# Design review of a minibinder against hydroxyacylglutathione hydrolase

The target was a bacterial hydroxyacylglutathione hydrolase, possibly a single domain of the full protein. The binder was a 68-residue minibinder.

Target sequence: MAQTRTVKGACVPIEYLVLGMLQNNVYLISDGSATIVVDPSCKADDILGAANGSVDAIVLTHRHSDHVGAAKELRDKTGATVVASAVDAPIISGERKLPRDDTRFAPCPVDHVVNDGDVLKIGNMPWKVILTPGHTEGSMCLFIDSQFGTDIAAAPVLVSGDTLFCGSIGRTDFAGGDMGAMRRSLKRLAVLPDDTIVLPGHNDLTTIGAERKRVFAYYA

Starting binder sequence: MEIKFPVEVISYEYDGEEIYVLESAIWIDGKLVAYVEMEITKEEYEEVKNANDEEKKKLAIRIILERL

Backbone model:
Amino acid sequence: MAQTRTVKGACVPIEYLVLGMLQNNVYLISDGSATIVVDPSCKADDILGAANGSVDAIVLTHRHSDHVGAAKELRDKTGATVVASAVDAPIISGERKLPRDDTRFAPCPVDHVVNDGDVLKIGNMPWKVILTPGHTEGSMCLFIDSQFGTDIAAAPVLVSGDTLFCGSIGRTDFAGGDMGAMRRSLKRLAVLPDDTIVLPGHNDLTTIGAERKRVFAYYA
Amino acid sequence: MEIKFPVEVISYEYDGEEIYVLESAIWIDGKLVAYVEMEITKEEYEEVKNANDEEKKKLAIRIILERL
């Protein structure tokens, strides 16, 4: 059985699995009333087991195969609502055809499309959608304010996908990538509170504050 | 030095066609140093899928070398 890891200090309960060839962070977020799976890379049965058999939403930060690979299977098994940005959703669903090398995953219907600035409410969790093009044209982040929980010392959370990593950024040289767009997106993220916990698609967790002298100083 | 060499195969349907893919990576001391994704035949898929972990590595090497 794959073991989950716990995110400490977050304003919402978060666990994650590290799955697949590219060691993707697959986040499991629950407020007790609803469960979100973020970027289900592969091994849908392991993900479902870690979610205790119940998933209400599958959130896809962007269209790359290593972030969507188990979305179709997990949706079929759970009935979860699949959420993606308006820009990436047609590629995820297969409505927009890309070369097969760029879409190595089973097409997955997107049940709920979001746009920049939307509030995505899942259970009682109000996630602010921040569209962050750069890695893909439809890459997005999700932000939840620390005031959501009952512990005022708990930190806000940013699900960053492949926009912001610990000490680096997502590549901008794949199809749909754009370094100029990435820089603008990073400037938008840089305004978030220093104690915001960053949940990237790969590698170690970080905080907005920790990246001010690294990623933000260099790119933004 | 810690070296990891995972090998997996996946299949999915795209436009009515069943697609088979070999995935493999090499990780050295926690850093990704190589990643391979390639379309393979159904026969290759079945061979790898039914193999144990050590045989999967040998099969992956053969399949990759046949395409160089």

The site lay mostly on target loops, which the binder met with three strands. One patch, Met21, Leu22 and Gln23, was largely hydrophobic. Another combined the target's basic Lys97, Arg100 and Arg104 with its nonpolar Phe105, Ala106 and Pro107.

Every structure and outcome here reflects a prediction model's view of the interface, not a laboratory result. A script chose the edits and applied them to the running best, initially the starting binder.

## Glutamate 17 to aspartate

The binder's Glu17, on the second strand, formed a salt bridge with the target's Arg100. The candidate bearing the shorter aspartate was predicted to perform like the running best and was not kept. Asp17 had no stable contact with the target, which suggested that the bridge contributed little.

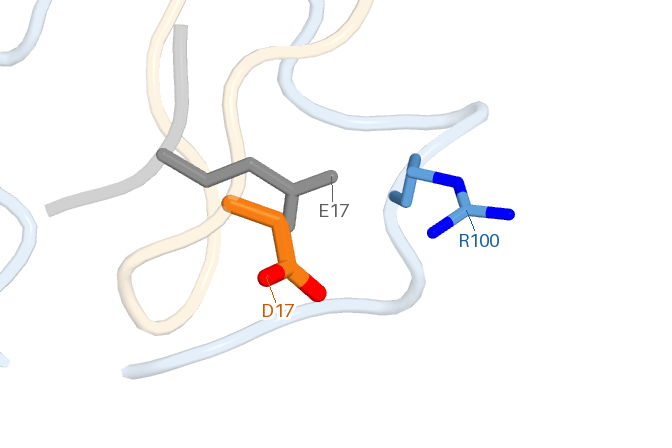
Glutamate 17 to aspartate near the target's Arg100, with the old side chain gray, the new one orange and the target blue. These views use one predicted model apiece and draw its polar contacts as dashes; only those that persist from model to model count as bonds in the text.

## Tyrosine 12 to proline and valine 21 to leucine

The binder's Tyr12, on the first strand, lay against the target's Arg104, Phe105 and Ala106, while its second-strand Val21 grazed Arg104. With proline and leucine in their places, the candidate was a worse predicted binder than the running best and was dropped.

Pro12 reached only Phe105, and Leu21 rested on Arg104. Proline removed a broad ring and may have distorted the strand, though the two edits could not be judged separately.

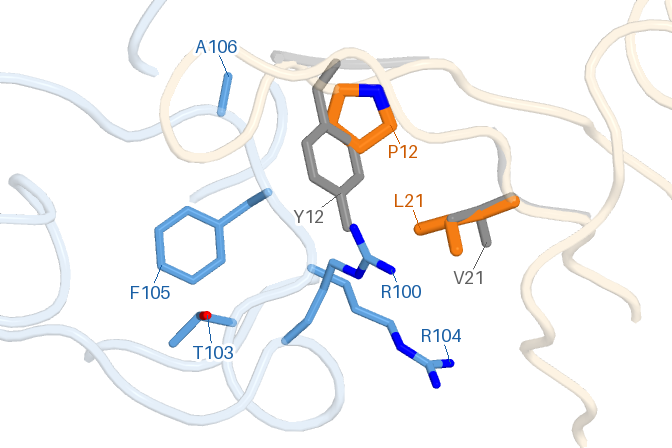
Tyrosine 12 to proline and valine 21 to leucine, with the target's Arg104, Phe105 and Ala106.

## Aspartate 15 to isoleucine

Asp15, in a binder loop, made a salt bridge with the target's Lys97. In the prediction, the isoleucine variant seemed to bind about as strongly as the running best, so aspartate stayed. Ile15 leaned against Lys97, and nonpolar contact with the lysine's carbon chain may have made up for the lost charge pair.

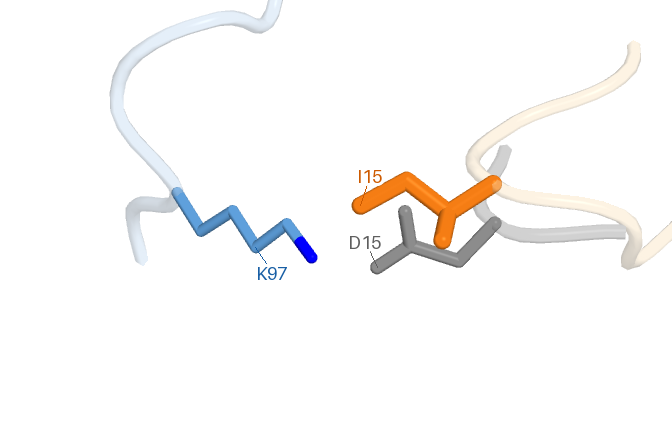
Aspartate 15 to isoleucine beside the target's Lys97.

## Tyrosine 12 to phenylalanine

This edit removed the hydroxyl from the binder ring that covered the target's Arg104, Phe105 and Ala106. Per the model, it probably boosted affinity, and the candidate became the running best.

Phe12 kept the same partners, and the binder's Glu37 gained a hydrogen bond to the target's Ser65. The ring, rather than its hydroxyl, appeared to supply the useful packing.

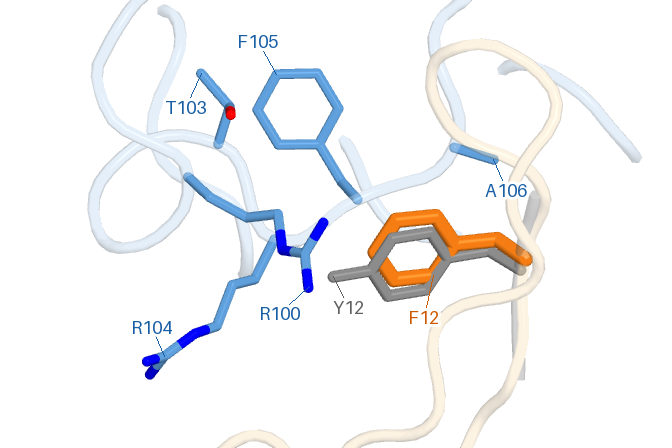
Tyrosine 12 to phenylalanine, with the target's Arg104, Phe105 and Ala106.

## Tyrosine 35 to threonine

On the binder's third strand, Tyr35 pressed against the target's Met21 and Leu22. The candidate bearing threonine underperformed the running best in the model and was set aside. Thr35 only brushed Leu22. Threonine generally suits strands, but it was probably too short to cover this hydrophobic pair.

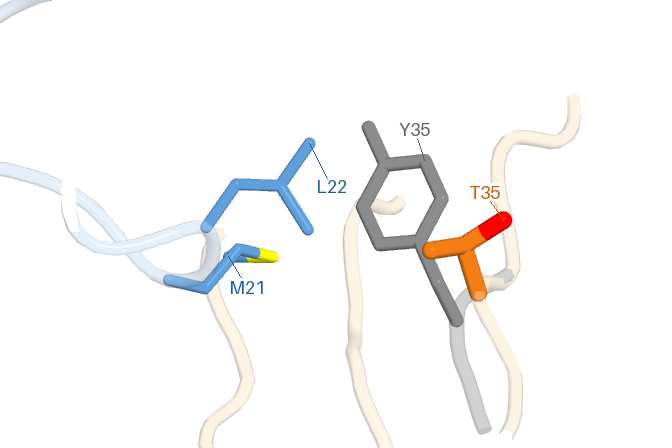
Tyrosine 35 to threonine beside the target's Met21 and Leu22.

## Glutamate 17 to arginine

This edit reversed the charge of the binder's Glu17, which was paired with the target's Arg100. The variant was modelled to be as good a binder as the running best and was not carried forward.

Arg17 found no lasting partner, and the binder also lost its Ile19 packing and Glu39 salt bridge with Arg100. As with aspartate, the result implied that this design depended little on position 17.

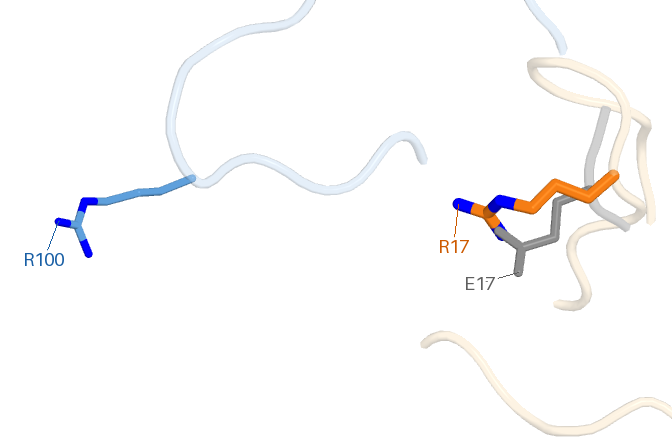
Glutamate 17 to arginine near the target's Arg100.

## Glutamate 8 to methionine and serine 24 to phenylalanine

The binder's first-strand Glu8 rested on the target's Met21, which its second-strand Ser24 scarcely reached. With methionine and phenylalanine there, the modelled candidate seemed to bind less strongly than the running best, and neither edit was kept.

Both positions met Met21 much as before. Farther away, the binder's Glu37 traded hydrogen bonds to the target's Ser65 and Arg104 for a salt bridge with Arg104, and its Val21 came off that arginine. The bulky Phe24 may have shifted the sheet, but neither edit was tested alone.

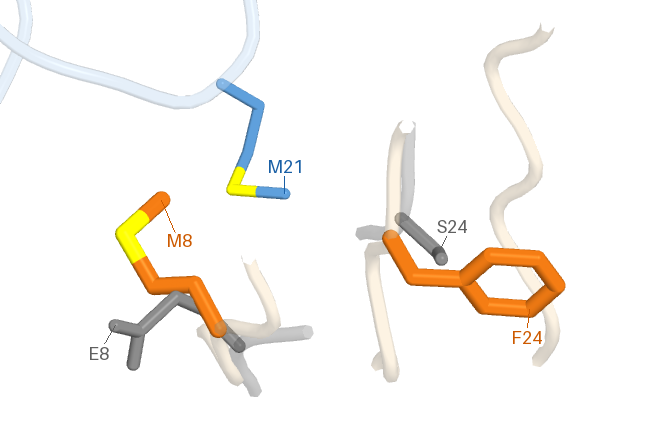
Glutamate 8 to methionine and serine 24 to phenylalanine around the target's Met21.

## Alanine 25 to arginine

The binder's Ala25, on the second strand, set its methyl group against the target's Met21. Per the model, arginine there probably lowered affinity by a large margin, and it was rejected.

The candidate could not be placed reliably on the target, so its contacts were unknown. A long, charged side chain most likely could not fit the close hydrophobic space that alanine had occupied.

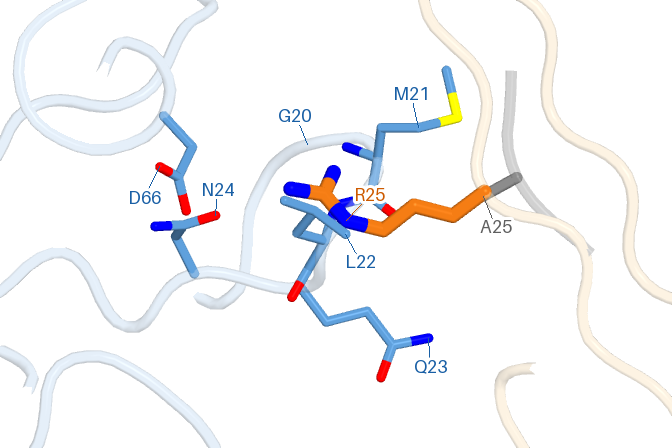
Alanine 25 to arginine, laid onto the earlier design's pose, with the target's Gly20 through Asn24 and Asp66.

## Glutamate 8 to leucine and glutamate 37 to threonine

The binder's Glu8 touched the target's Met21. Its third-strand Glu37 hydrogen-bonded to the target's Ser65 and met Arg104 through both packing and a backbone hydrogen bond. The candidate bearing leucine and threonine was predicted to underperform the running best and was dropped.

Leu8 hardly reached Met21. Thr37 kept the backbone bond and added another hydrogen bond to Arg104, but lost the packing and the Ser65 link. Shorter reach at either position could have been responsible.

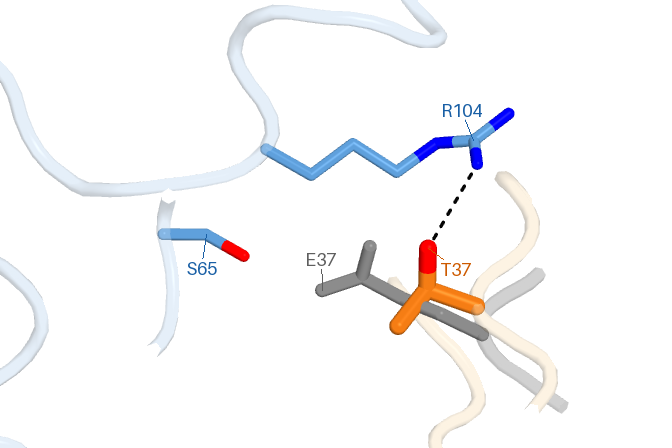
Glutamate 37 to threonine, with the target's Ser65 and Arg104.

## Glutamate 37 to glutamine

Here the binder's Glu37, which linked the target's Ser65 and Arg104, became a neutral amide of similar length. The variant was a better predicted binder than the running best and replaced it.

Gln37 retained the Ser65 bond and Arg104 packing, though not the backbone bond. The binder's Phe12 and Tyr14 gained contacts with the target's Thr103 and Leu98 backbone respectively, while its Ile19 left Arg100. Length and hydrogen bonding apparently mattered more here than negative charge, even beside an arginine.

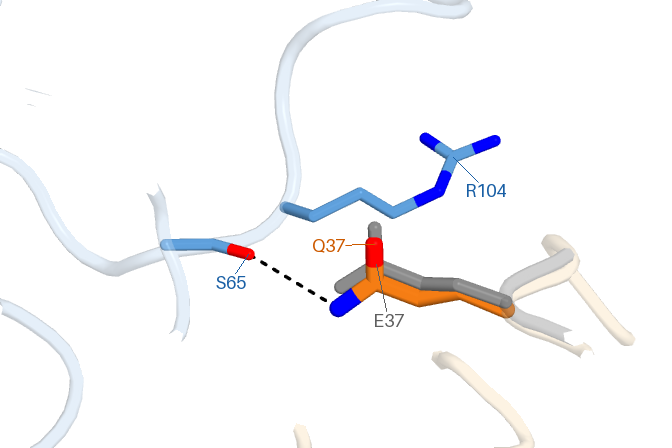
Glutamate 37 to glutamine, with the target's Ser65 and Arg104.

## Serine 24 to valine

The binder's Ser24 had only glancing contact with the target's Met21. As computed, the valine variant seemed to bind less strongly than the running best, so serine stayed.

Val24 remained at the fringe of Met21, while the binder's Phe12 and Tyr14 lost their contacts with the target's Thr103 and Leu98. The local contacts did not explain the decline, although a branched side chain might have altered how the sheet sat.

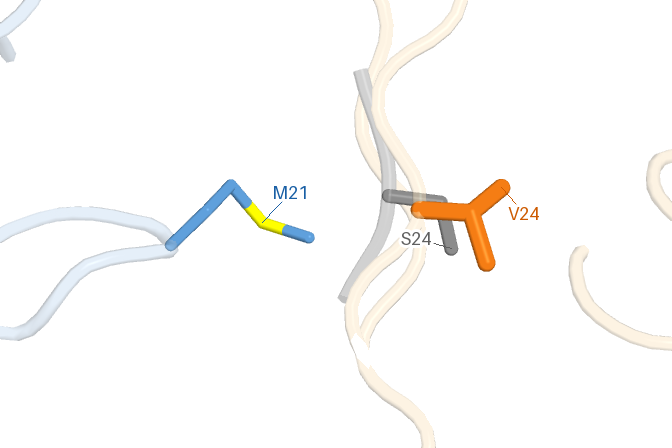
Serine 24 to valine near the target's Met21.

## Leucine 32 to glutamate

Leu32, on the binder's third strand, lay against the target's Leu22. Per the model, glutamate probably lowered affinity, and the edit was discarded.

Glu32 still touched Leu22, but a carboxylate is costly to shield from water and was presumably a poor partner for leucine. Some contacts with the target's Leu98, Thr103 and Arg104 also disappeared.

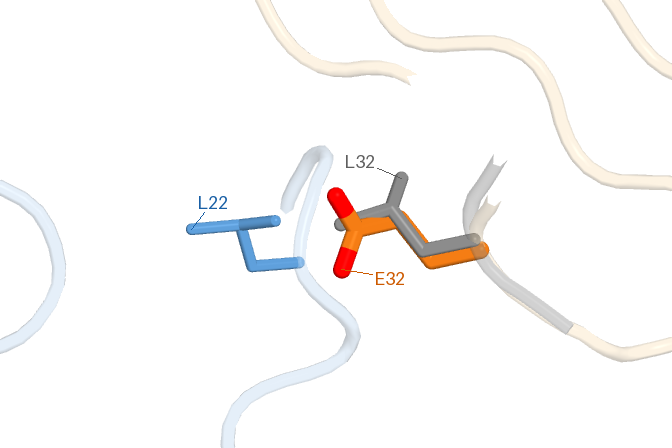
Leucine 32 to glutamate beside the target's Leu22.

## Phenylalanine 12 to leucine

The binder's Phe12 now spanned the target's Thr103 through Ala106. The candidate bearing leucine fell short of the running best in the prediction and was not kept.

Leu12 touched only Phe105, and the binder's Gln37 lost its bond to the target's Ser65. Hydrophobicity alone seemed insufficient, since covering this loop probably took a broad, flat ring.

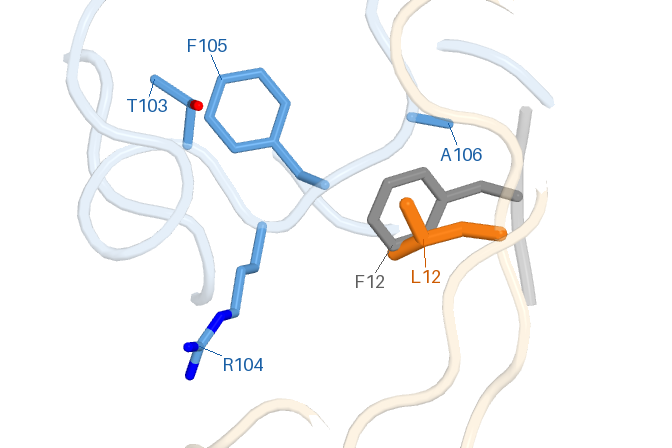
Phenylalanine 12 to leucine, with the target's Thr103 through Ala106.

## Phenylalanine 12 to tyrosine

This edit restored the hydroxyl to the binder ring lying across the target's Thr103 through Ala106. The variant was a worse computed binder than the running best, so phenylalanine remained.

Tyr12 held Arg104, Phe105 and Ala106 but lost Thr103, and the binder's Tyr14 parted from the target's Leu98 and Thr103. In this setting, the hydroxyl may have disturbed how the two neighboring rings sat together.

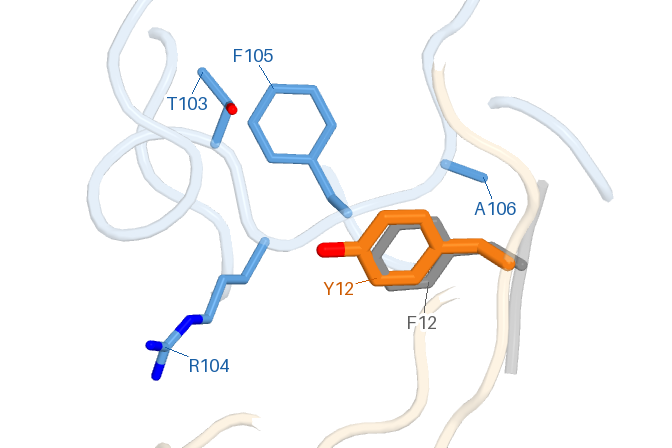
Phenylalanine 12 to tyrosine, with the target's Thr103 through Ala106.

## Glutamate 8 to lysine and glutamate 23 to aspartate

The binder's Glu8 and second-strand Glu23 both lay against the target's Met21. With lysine and aspartate substituted, the candidate seemed in the model to bind less strongly than the running best and was dropped.

Both new residues still touched Met21, although distant contacts with the target's Thr103 and Leu98 were lost. The contacts did not reveal whether the charge reversal, the shortening or both had mattered.

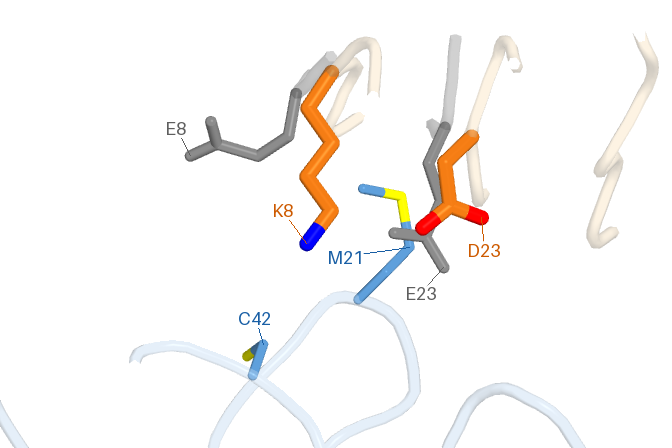
Glutamate 8 to lysine and glutamate 23 to aspartate, with the target's Met21 and Cys42.

## Glutamate 23 to methionine and isoleucine 28 to valine

The binder's Glu23 touched the target's Met21, whereas Ile28, on the same binder strand, had no regular target partner. Per the model, methionine and valine together probably lowered affinity, and neither was retained.

Met23 kept the contact, the binder's Trp27 gained packing against Met21, and Val28 stayed clear of the target. These contacts left the decline unexplained.

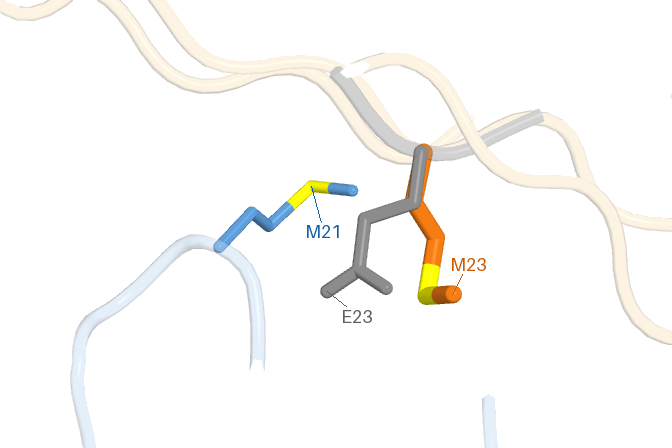
Glutamate 23 to methionine beside the target's Met21.

## Tyrosine 14 to arginine and glutamate 39 to aspartate

The binder's first-strand Tyr14 lay on the target's Thr103 and Pro107 and hydrogen-bonded to the Leu98 backbone. Its third-strand Glu39 formed a salt bridge with the target's Arg100. The candidate bearing arginine and aspartate was predicted to outperform the running best, and both edits were carried forward.

Arg14 kept the packing and exchanged the Leu98 bond for bonds to the target backbone at Thr103 and Phe105. Asp39 rested on Arg100 and formed salt bridges with both it and Arg104. The binder's Gln37 regained its backbone bond to Arg104, while Phe12 left Thr103. Arginine suits exposed backbone carbonyls, and an acid suits a pair of arginines, so either edit or both could have supplied the gain.

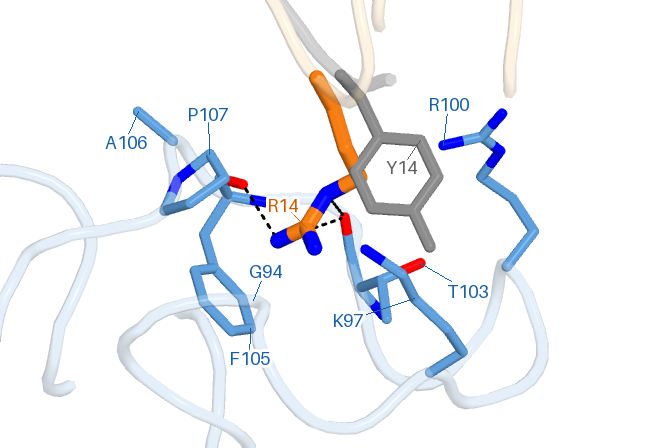
Tyrosine 14 to arginine among target residues including Arg100, Thr103, Phe105 and Pro107.

## Phenylalanine 12 to tyrosine alongside arginine 14

The binder's Phe12, now covering the target's Arg104, Phe105 and Ala106, was again changed to tyrosine. The variant was modelled to be as good a binder as the running best, which stayed in place.

Tyr12 kept those partners, though the binder's Arg14, Gln37 and Asp39 each lost contact of some kind with the target. The hydroxyl's cost apparently depended on its surroundings, perhaps because there was no longer a Tyr14 to disturb.

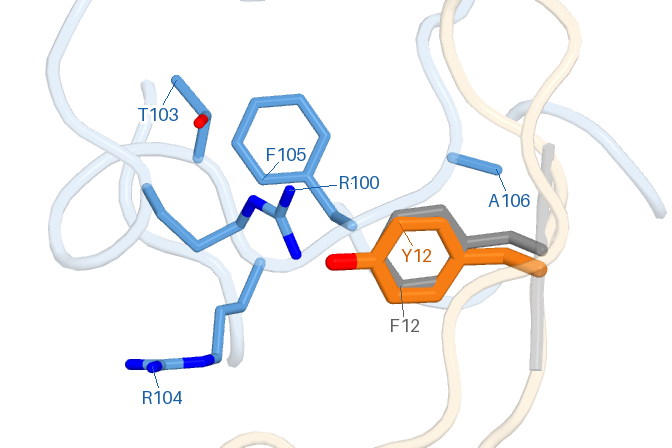
Phenylalanine 12 to tyrosine, with the target's Arg100 and Thr103 through Ala106.

## The resulting design and what the predictions favored

The best design overall combined tyrosine 12 to phenylalanine, glutamate 37 to glutamine, tyrosine 14 to arginine and glutamate 39 to aspartate. It was predicted to bind far better than the starting binder, and its interface was modelled with confidence.

Final binder sequence: MEIKFPVEVISFERDGEEIYVLESAIWIDGKLVAYVQMDITKEEYEEVKNANDEEKKKLAIRIILERL

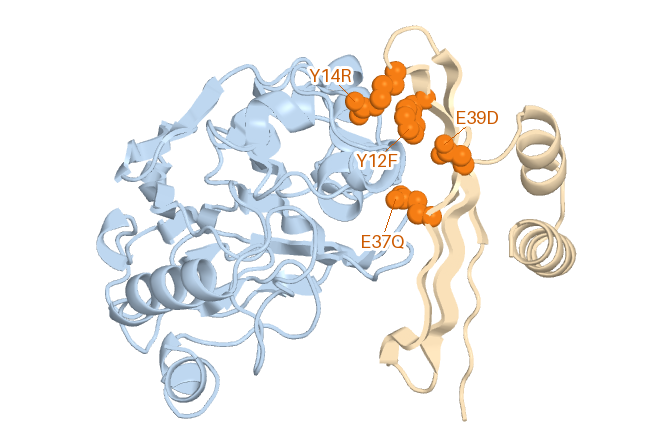
The final complex, with the target pale blue, the binder pale orange and the side chains that differ from the start as orange spheres.

Around the target's Met21 and Leu22, the predictions favored a close, largely nonpolar fit from the binder: small Ala25, aliphatic Leu32 and aromatic Tyr35. The binder's Pro6 and Trp27 also lined this patch, the latter hydrogen-bonding to the Met21 backbone, but neither was varied. Its Glu8 and Glu23 were changed only in paired edits, all unfavorable, so their individual needs remained unresolved.

Along the target's Arg100 to Pro107, the predictions favored an aromatic ring at binder position 12, most consistently phenylalanine, and glutamine at 37, long enough to reach the target's Ser65. They also favored Arg14 and Asp39 as a pair, addressing the target's backbone and arginines. Binder positions 15 and 17 tolerated losing their salt bridges. The predictions argued against enlarging binder position 24, removing the rings at 12 or 35, placing an acid at 32 and, above all, putting a large charged side chain at 25.